Scientist: The target is an HTH iclR-type domain-containing protein, possibly just one domain of it: MNWLDRLSVRELRALRFLREKPQGASLKEISDSLGIPPSSAHGLMQKLLALNLVDKNGQGKYYLTKAGEQVLEKIGAIITG

The starting binder is a nanobody, numbered sequentially along its chain: QVQLVESGGGLVQAGGSLRLSCAASGFTSDPYMMAWYRQAPGKEREWVAAIYISGGSKKYADSVKGRFTISRDNAKNTVYLQMNSLKPEDTAVYYCYVRSSRHYWGQGTQVTVSA

Folding the sequences together gives this model.
């Protein structure tokens, strides 16, 4: 599957940020990291949830799923070889 | 039945080293991330280090970078935390954490670093 055709730069940056936060990140932390408004960060996370690339725990923290981690590994292998 | 068995905690002088182990068993699906957390008295539990299984990527909290190393053996379900140059502020109960289809926590092992 070619995730470079399905994911925006912002979505990839969000996934990369979440990989740096294995404990999970709040919507505010995601919004701050990407430099976008909270409403934009929310919409972005809704797409990633629907794609099953992120999940959300009962404390409102977002984290990578297995699929999300695998996407970053595949894209990393393509870019760096 | 998932089981997480931690070992390797104890009392050590500042500047010393300890190696923590966590043997994980009973998973019906393979873990994709394993981690260590710690909780000092009167503080919130905090993340220390993580390893992503598929790519082997290792992540560390800023407070432990360069001193702690997370690793996993060839059996895939045992994770280690090598703790070097220990400081009194590293004193805490250390918890093994495994993420698969669910989130699993160990019972914790005490690490005490004396001045």
């Amino acid at each position: 599957m070619n995730w470079l055709d399905r994911l925006s730069v912002r979505e990839l940056r969000a996934l990369r940020f979440l990989r740096e936060k294995p404990q999970g990140a709040s919507l505010k932390e995601i919004s701050d990291s990407l430099g976008i408004p909270p409403s934009s960060a929310h919409g972005l996370m809704q797409k990633l949830l629907a794609l099953n690339l992120v999940d959300k725990n009962g404390q409102g923290k977002y984290y990578l799923t297995k699929a999300g981690e695998q996407v970053l590994e595949k894209i990393g292998a393509i870019i760096t070889g | 039945q998932v089981q997480l068995v931690e070992s390797g905690g104890g009392l050590v002088q500042a500047g010393g080293s300890l190696r923590l182990s966590c043997a994980a068993s009973g998973f019906t699906s393979d873990p994709y991330m394993m981690a260590w957390y710690r909780q000092a008295p009167g503080k919130e539990r905090e993340w220390v280090a993580a390893i992503y299984i598929s790519g082997g990527s290792k992540k560390y909290a800023d407070s432990v970078k360069g001193r702690f190393t997370i690793s996993r053996d060839n059996a895939k379900n045992t994770v280690y935390l090598q703790m070097n140059s220990l400081k009194p502020e590293d004193t805490a109960v250390y918890y093994c954490y495994v993420r698969s289809s669910r989130h699993y926590w160990g019972q914790g092992t005490q690490v005490t670093v004396s001045a």

Where does it sit?

Colleague: Across the target's Arg19 to Gln23 and Tyr63 to Glu69, a surface of helix, loop and strand. The binder's Met33, Trp47, Ala50 and Tyr52 gather around the target's Pro22. All structures and outcomes here are computed, not measured, and real binding may differ.

Scientist: Does the first step, R99I, hurt or help binding?

Colleague: It is predicted to hurt badly. The binder's Arg99, in CDR3, hydrogen-bonds to the backbone of the target's Pro22 and lies against Tyr63. Isoleucine's side chain cannot make that bond, and no reliable pose emerges. The starting design remains the current lead.

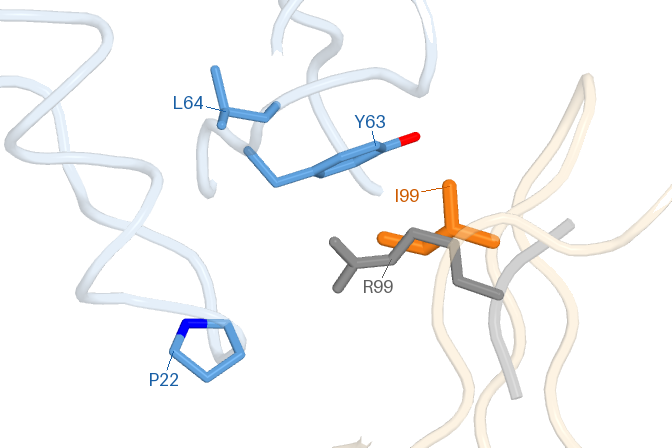
R99I beside the target's Pro22, Tyr63 and Leu64, with the old side chain gray, the new one orange and target residues blue. Throughout, dashed lines are the polar contacts of just the one model drawn; the text counts only contacts that most of the models share.

Scientist: How do S29D, Y32F, M33L and S54R together affect recognition?

Colleague: Predicted recognition improves, and all four carry forward. Asp29 in CDR1 and Arg54 in CDR2 replace largely idle serines, forming salt bridges with the target's Lys66 and Glu73 respectively. Phe32 gives up tyrosine's hydrogen bond to the target's Leu64 backbone, but keeps Thr65 and Lys66 and adds Glu69. Leu33 still rests on the target's Pro22. The binder's Asp30 backbone also bonds to Lys66, and its Arg99 to the Leu64 backbone. Charge pairing plausibly helps, but no single mutation can be credited.

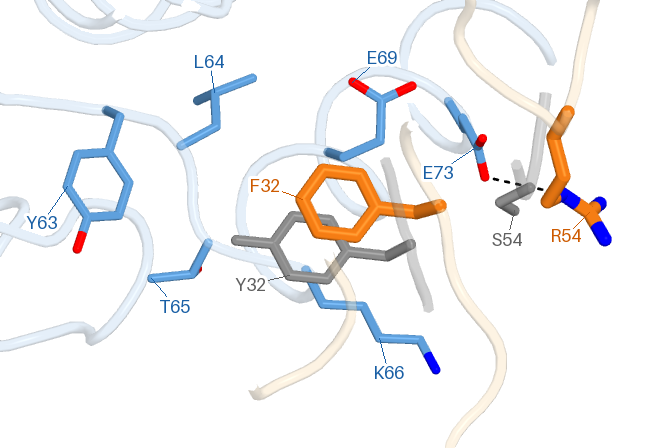
Y32F and S54R with the target's Thr65, Lys66, Glu69 and Glu73.

Scientist: True or false: R99W should weaken binding.

Colleague: True, it is predicted to be much weaker, with no dependable placement. Tryptophan could in principle stack on the target's Tyr63, but probably cannot reproduce arginine's bonds to both the Pro22 and Leu64 backbones.

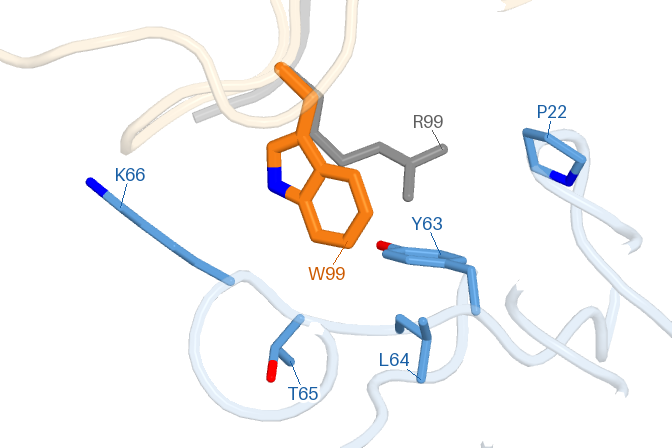
R99W laid onto the earlier pose, near the target's Pro22, Tyr63 and Leu64.

Scientist: Briefly, what is the expected effect of F32E?

Colleague: It is expected to diminish binding sharply. The binder's Phe32 lies against the target's Thr65, Lys66 and Glu69, and with glutamate the pose becomes uncertain. Losing the ring and bringing negative charge near Glu69 may outweigh any attraction to Lys66.

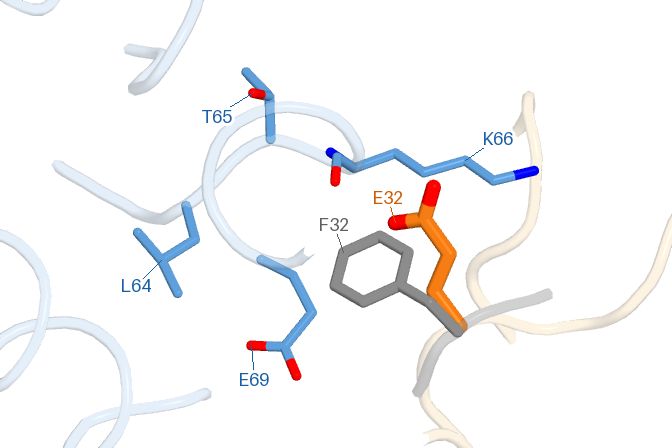
F32E laid onto the earlier pose, near the target's Thr65, Lys66 and Glu69.

Scientist: Is the variant with Y52R and S57T a poorer binder than the current lead?

Colleague: Yes, far poorer in prediction, and it cannot be placed with confidence. In CDR2, Tyr52 bonds to the target's Arg19 backbone and contacts Arg19, Pro22 and Glu69, while Ser57 only grazes Arg19. Tyrosine has more to lose, but this step cannot separate the two.

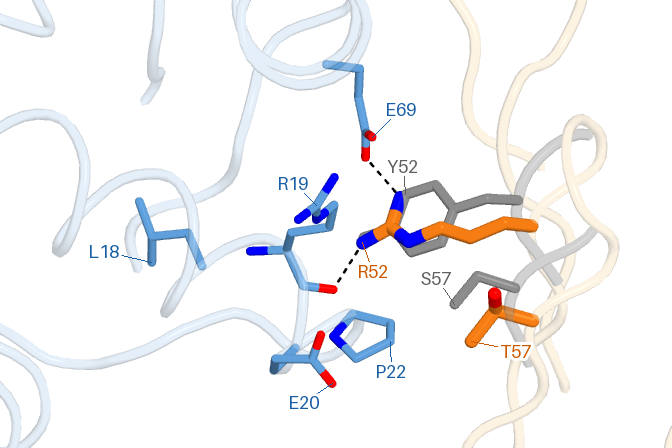
Y52R and S57T with the target's Arg19, Pro22 and Glu69.

Scientist: Does Y52R alone hurt or help?

Colleague: It hurts the predicted binding severely. Arg52 keeps the bond to the target's Arg19 backbone and gains a salt bridge with Glu69, but loses contact with Pro22. The binder's Asp29 also loses its bridge to Lys66. A new charge pair apparently cannot replace the ring's fit.

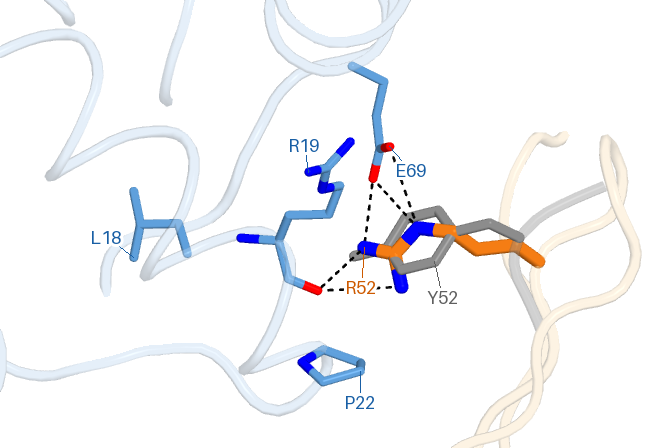
Y52R with the target's Arg19, Pro22 and Glu69.

Scientist: What do D29N and F32K do to recognition?

Colleague: Predicted recognition suffers greatly, leaving no trustworthy pose. Asn29 lacks the charge that pairs with the target's Lys66, and Lys32 replaces a ring with a positive charge beside that same lysine. Either could be responsible.

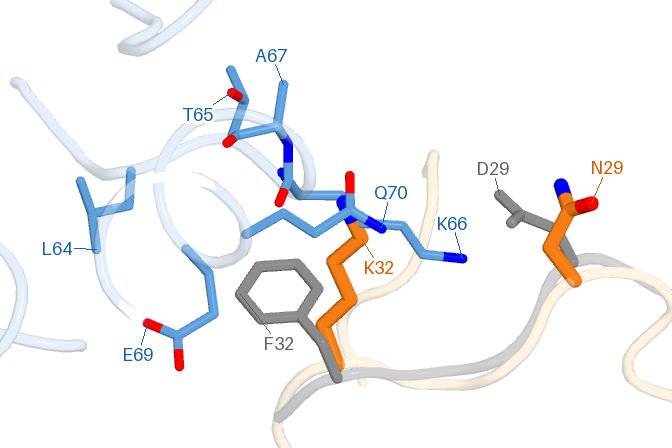
D29N and F32K laid onto the earlier pose, near the target's Thr65, Lys66 and Glu69.

Scientist: True or false: Y52W should make a weaker binder.

Colleague: True, it is modelled as weaker, though less drastically than Y52R. Trp52 keeps tyrosine's contacts and adds the target's Leu64, while the binder's Arg99 gains a salt bridge with the target's Asp55. However, the Asp29 bridge to Lys66 disappears, as does the packing of Phe32 on Glu69 and Arg54 on Glu73. The larger ring may nudge the binder out of register.

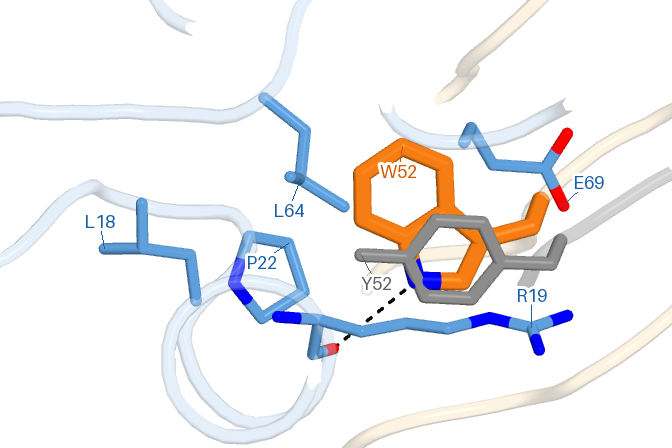
Y52W with the target's Arg19, Pro22, Leu64 and Glu69.

Scientist: In short, what should S57F with R99Y do?

Colleague: They are expected to diminish binding greatly, and no clear pose forms. Phe57 adds bulk near the target's Arg19, while Tyr99 removes the arginine that bonds to the Pro22 and Leu64 backbones. Earlier results at 99 suggest that loss could suffice.

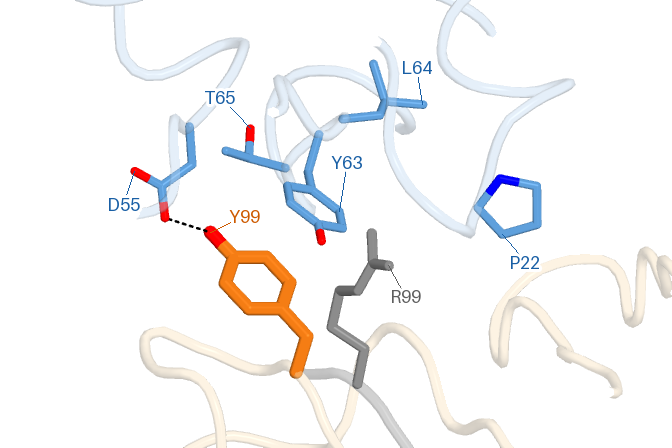
R99Y with the target's Pro22, Tyr63 and Leu64.

Scientist: Do Y52F and R99A give a poorer binder than the current lead?

Colleague: Yes, a much poorer one by prediction, without a credible pose. Phe52 drops the hydroxyl near the target's Arg19, and Ala99 is too short to replace arginine's contacts. The hydroxyl's own worth therefore remains unknown.

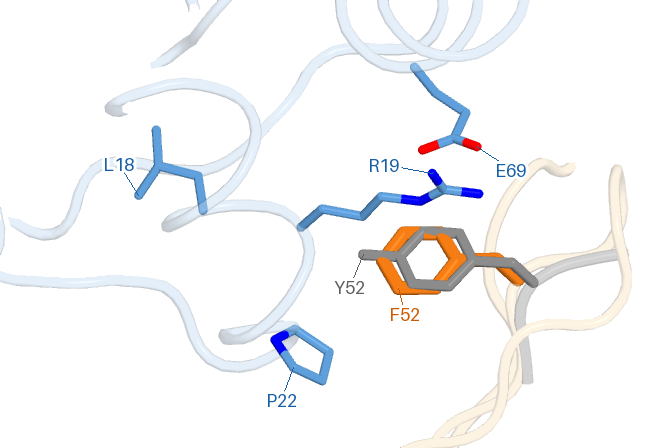
Y52F with the target's Arg19, Pro22 and Glu69.

Scientist: Do R54Y and R99L hurt or help?

Colleague: They are predicted to hurt heavily, and the placement is unreliable. Tyr54 cannot form the salt bridge with the target's Glu73, and leucine's side chain at 99 offers no hydrogen bonds. Their separate costs are unresolved.

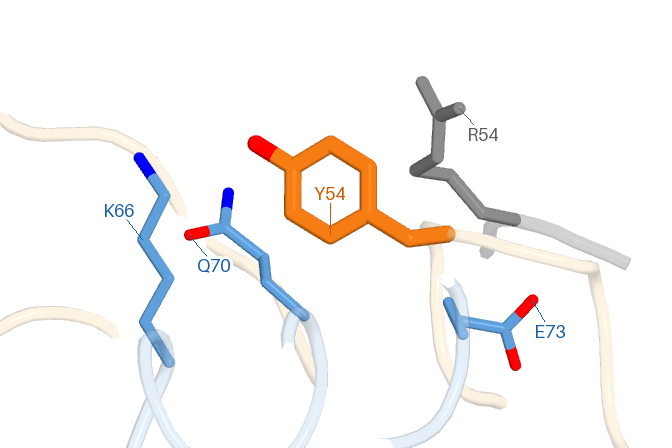
R54Y with the target's Lys66, Gln70 and Glu73.

Scientist: How does F32V affect recognition?

Colleague: Modelled recognition suffers badly, with no convincing pose. Valine is hydrophobic but probably too short to span the target's Thr65, Lys66 and Glu69. Alongside F32E, this suggests the position needs a broad ring.

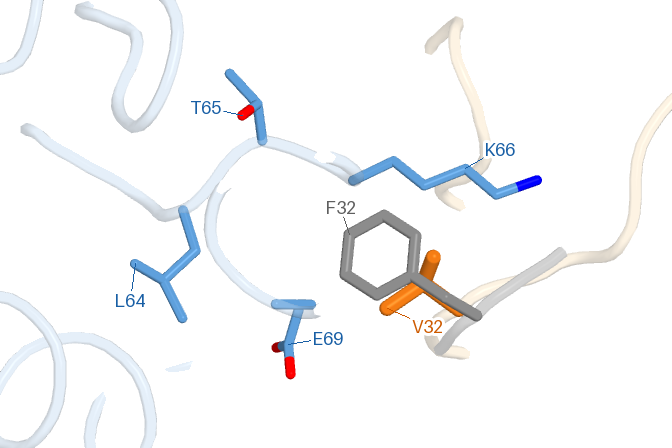
F32V with the target's Thr65, Lys66 and Glu69.

Scientist: True or false: D29Y, L33W, Y52M and S57Y together should weaken binding.

Colleague: True, predicted binding is far weaker and the pose uncertain. Tyr29 removes the charge facing the target's Lys66, Trp33 may crowd Pro22, and Met52 and Tyr57 remove one ring and add another near Arg19. No one mutation can be blamed.

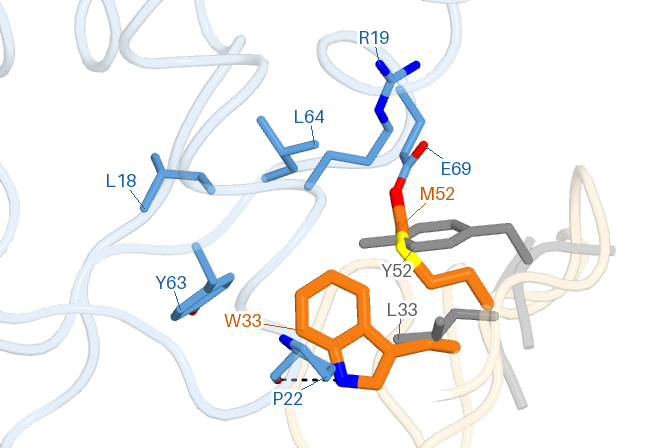
Y52M and L33W with the target's Arg19, Pro22, Leu64 and Glu69.

Scientist: What is the expected effect of Y52V, S57D, K59I and R99Q?

Colleague: Binding is expected to diminish steeply, and no pose is well supported. Asp57 offers a negative charge near the target's Arg19, but the binder loses the Tyr52 ring, the Arg99 side chain and the salt bridge from Lys59 in CDR2 to the target's Glu20. The individual effects are entangled.

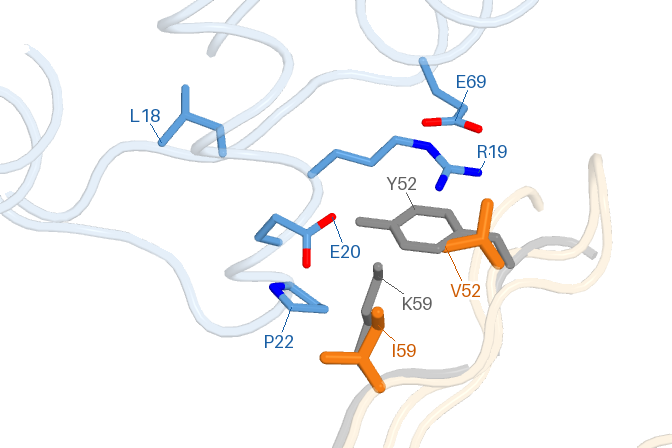
Y52V and K59I laid onto the earlier pose, near the target's Arg19, Glu20 and Pro22.

Scientist: Is S57D alone a poorer binder than the current lead?

Colleague: No, it is predicted to be better, and becomes the current lead. Where serine only brushes the target's Arg19, aspartate settles against it and forms a salt bridge, the likely source of the gain. An unfavorable combination can thus conceal a useful mutation.

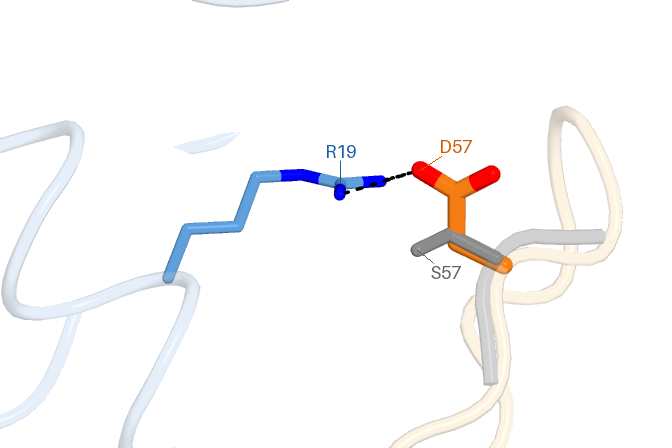
S57D with the target's Arg19.

Scientist: Do I53V and H103S hurt or help?

Colleague: They are predicted to help, and both are kept. Neither position 53 in CDR2 nor 103 in CDR3 holds a steady target contact just before or after this step. The binder's Arg99 regains a bond to the target's Pro22 backbone seen in earlier designs. The smaller side chains may let the loops settle, but direct contacts don't explain the gain.

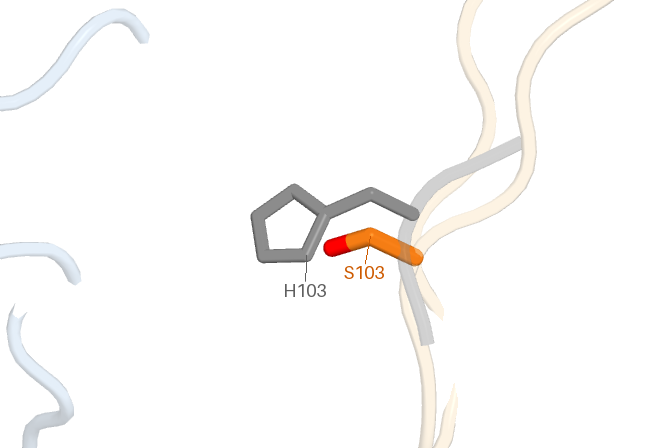
H103S, with no target residue close enough to be drawn.

Scientist: Which design is best overall?

Colleague: That last one, carrying S29D, Y32F, M33L, I53V, S54R, S57D and H103S. Its predicted binding is far better than the starting design's, with moderate confidence in the interface. Its sequence is: QVQLVESGGGLVQAGGSLRLSCAASGFTDDPFLMAWYRQAPGKEREWVAAIYVRGGDKKYADSVKGRFTISRDNAKNTVYLQMNSLKPEDTAVYYCYVRSSRSYWGQGTQVTVSA

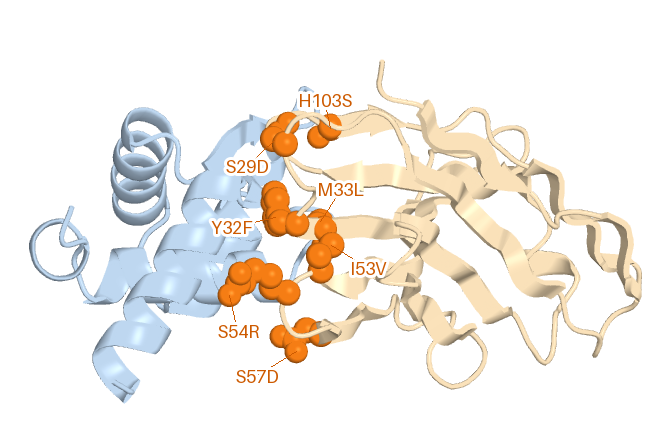
The final complex, with the target pale blue, the binder pale orange and side chains that differ from the start as orange spheres.

Scientist: So what does this target want from a binder?

Colleague: The predictions favor arginine at 99, bonding to the target's Pro22 and Leu64 backbones and lying against Tyr63. They favor tyrosine at 52 against Arg19 and Glu69, and an aromatic ring at 32 across Thr65, Lys66 and Glu69. The binder's Leu33, Trp47 and Ala50 provide nonpolar cover for Pro22.

Around that core, they favor complementary charges: the binder's Asp29, Arg54, Asp57 and Lys59 facing the target's Lys66, Glu73, Arg19 and Glu20 respectively. Only Asp57's benefit is shown in isolation.

They argue against replacing Arg99, putting a small or charged residue at 32, or swapping Tyr52 for arginine or tryptophan, even when the swap adds a contact.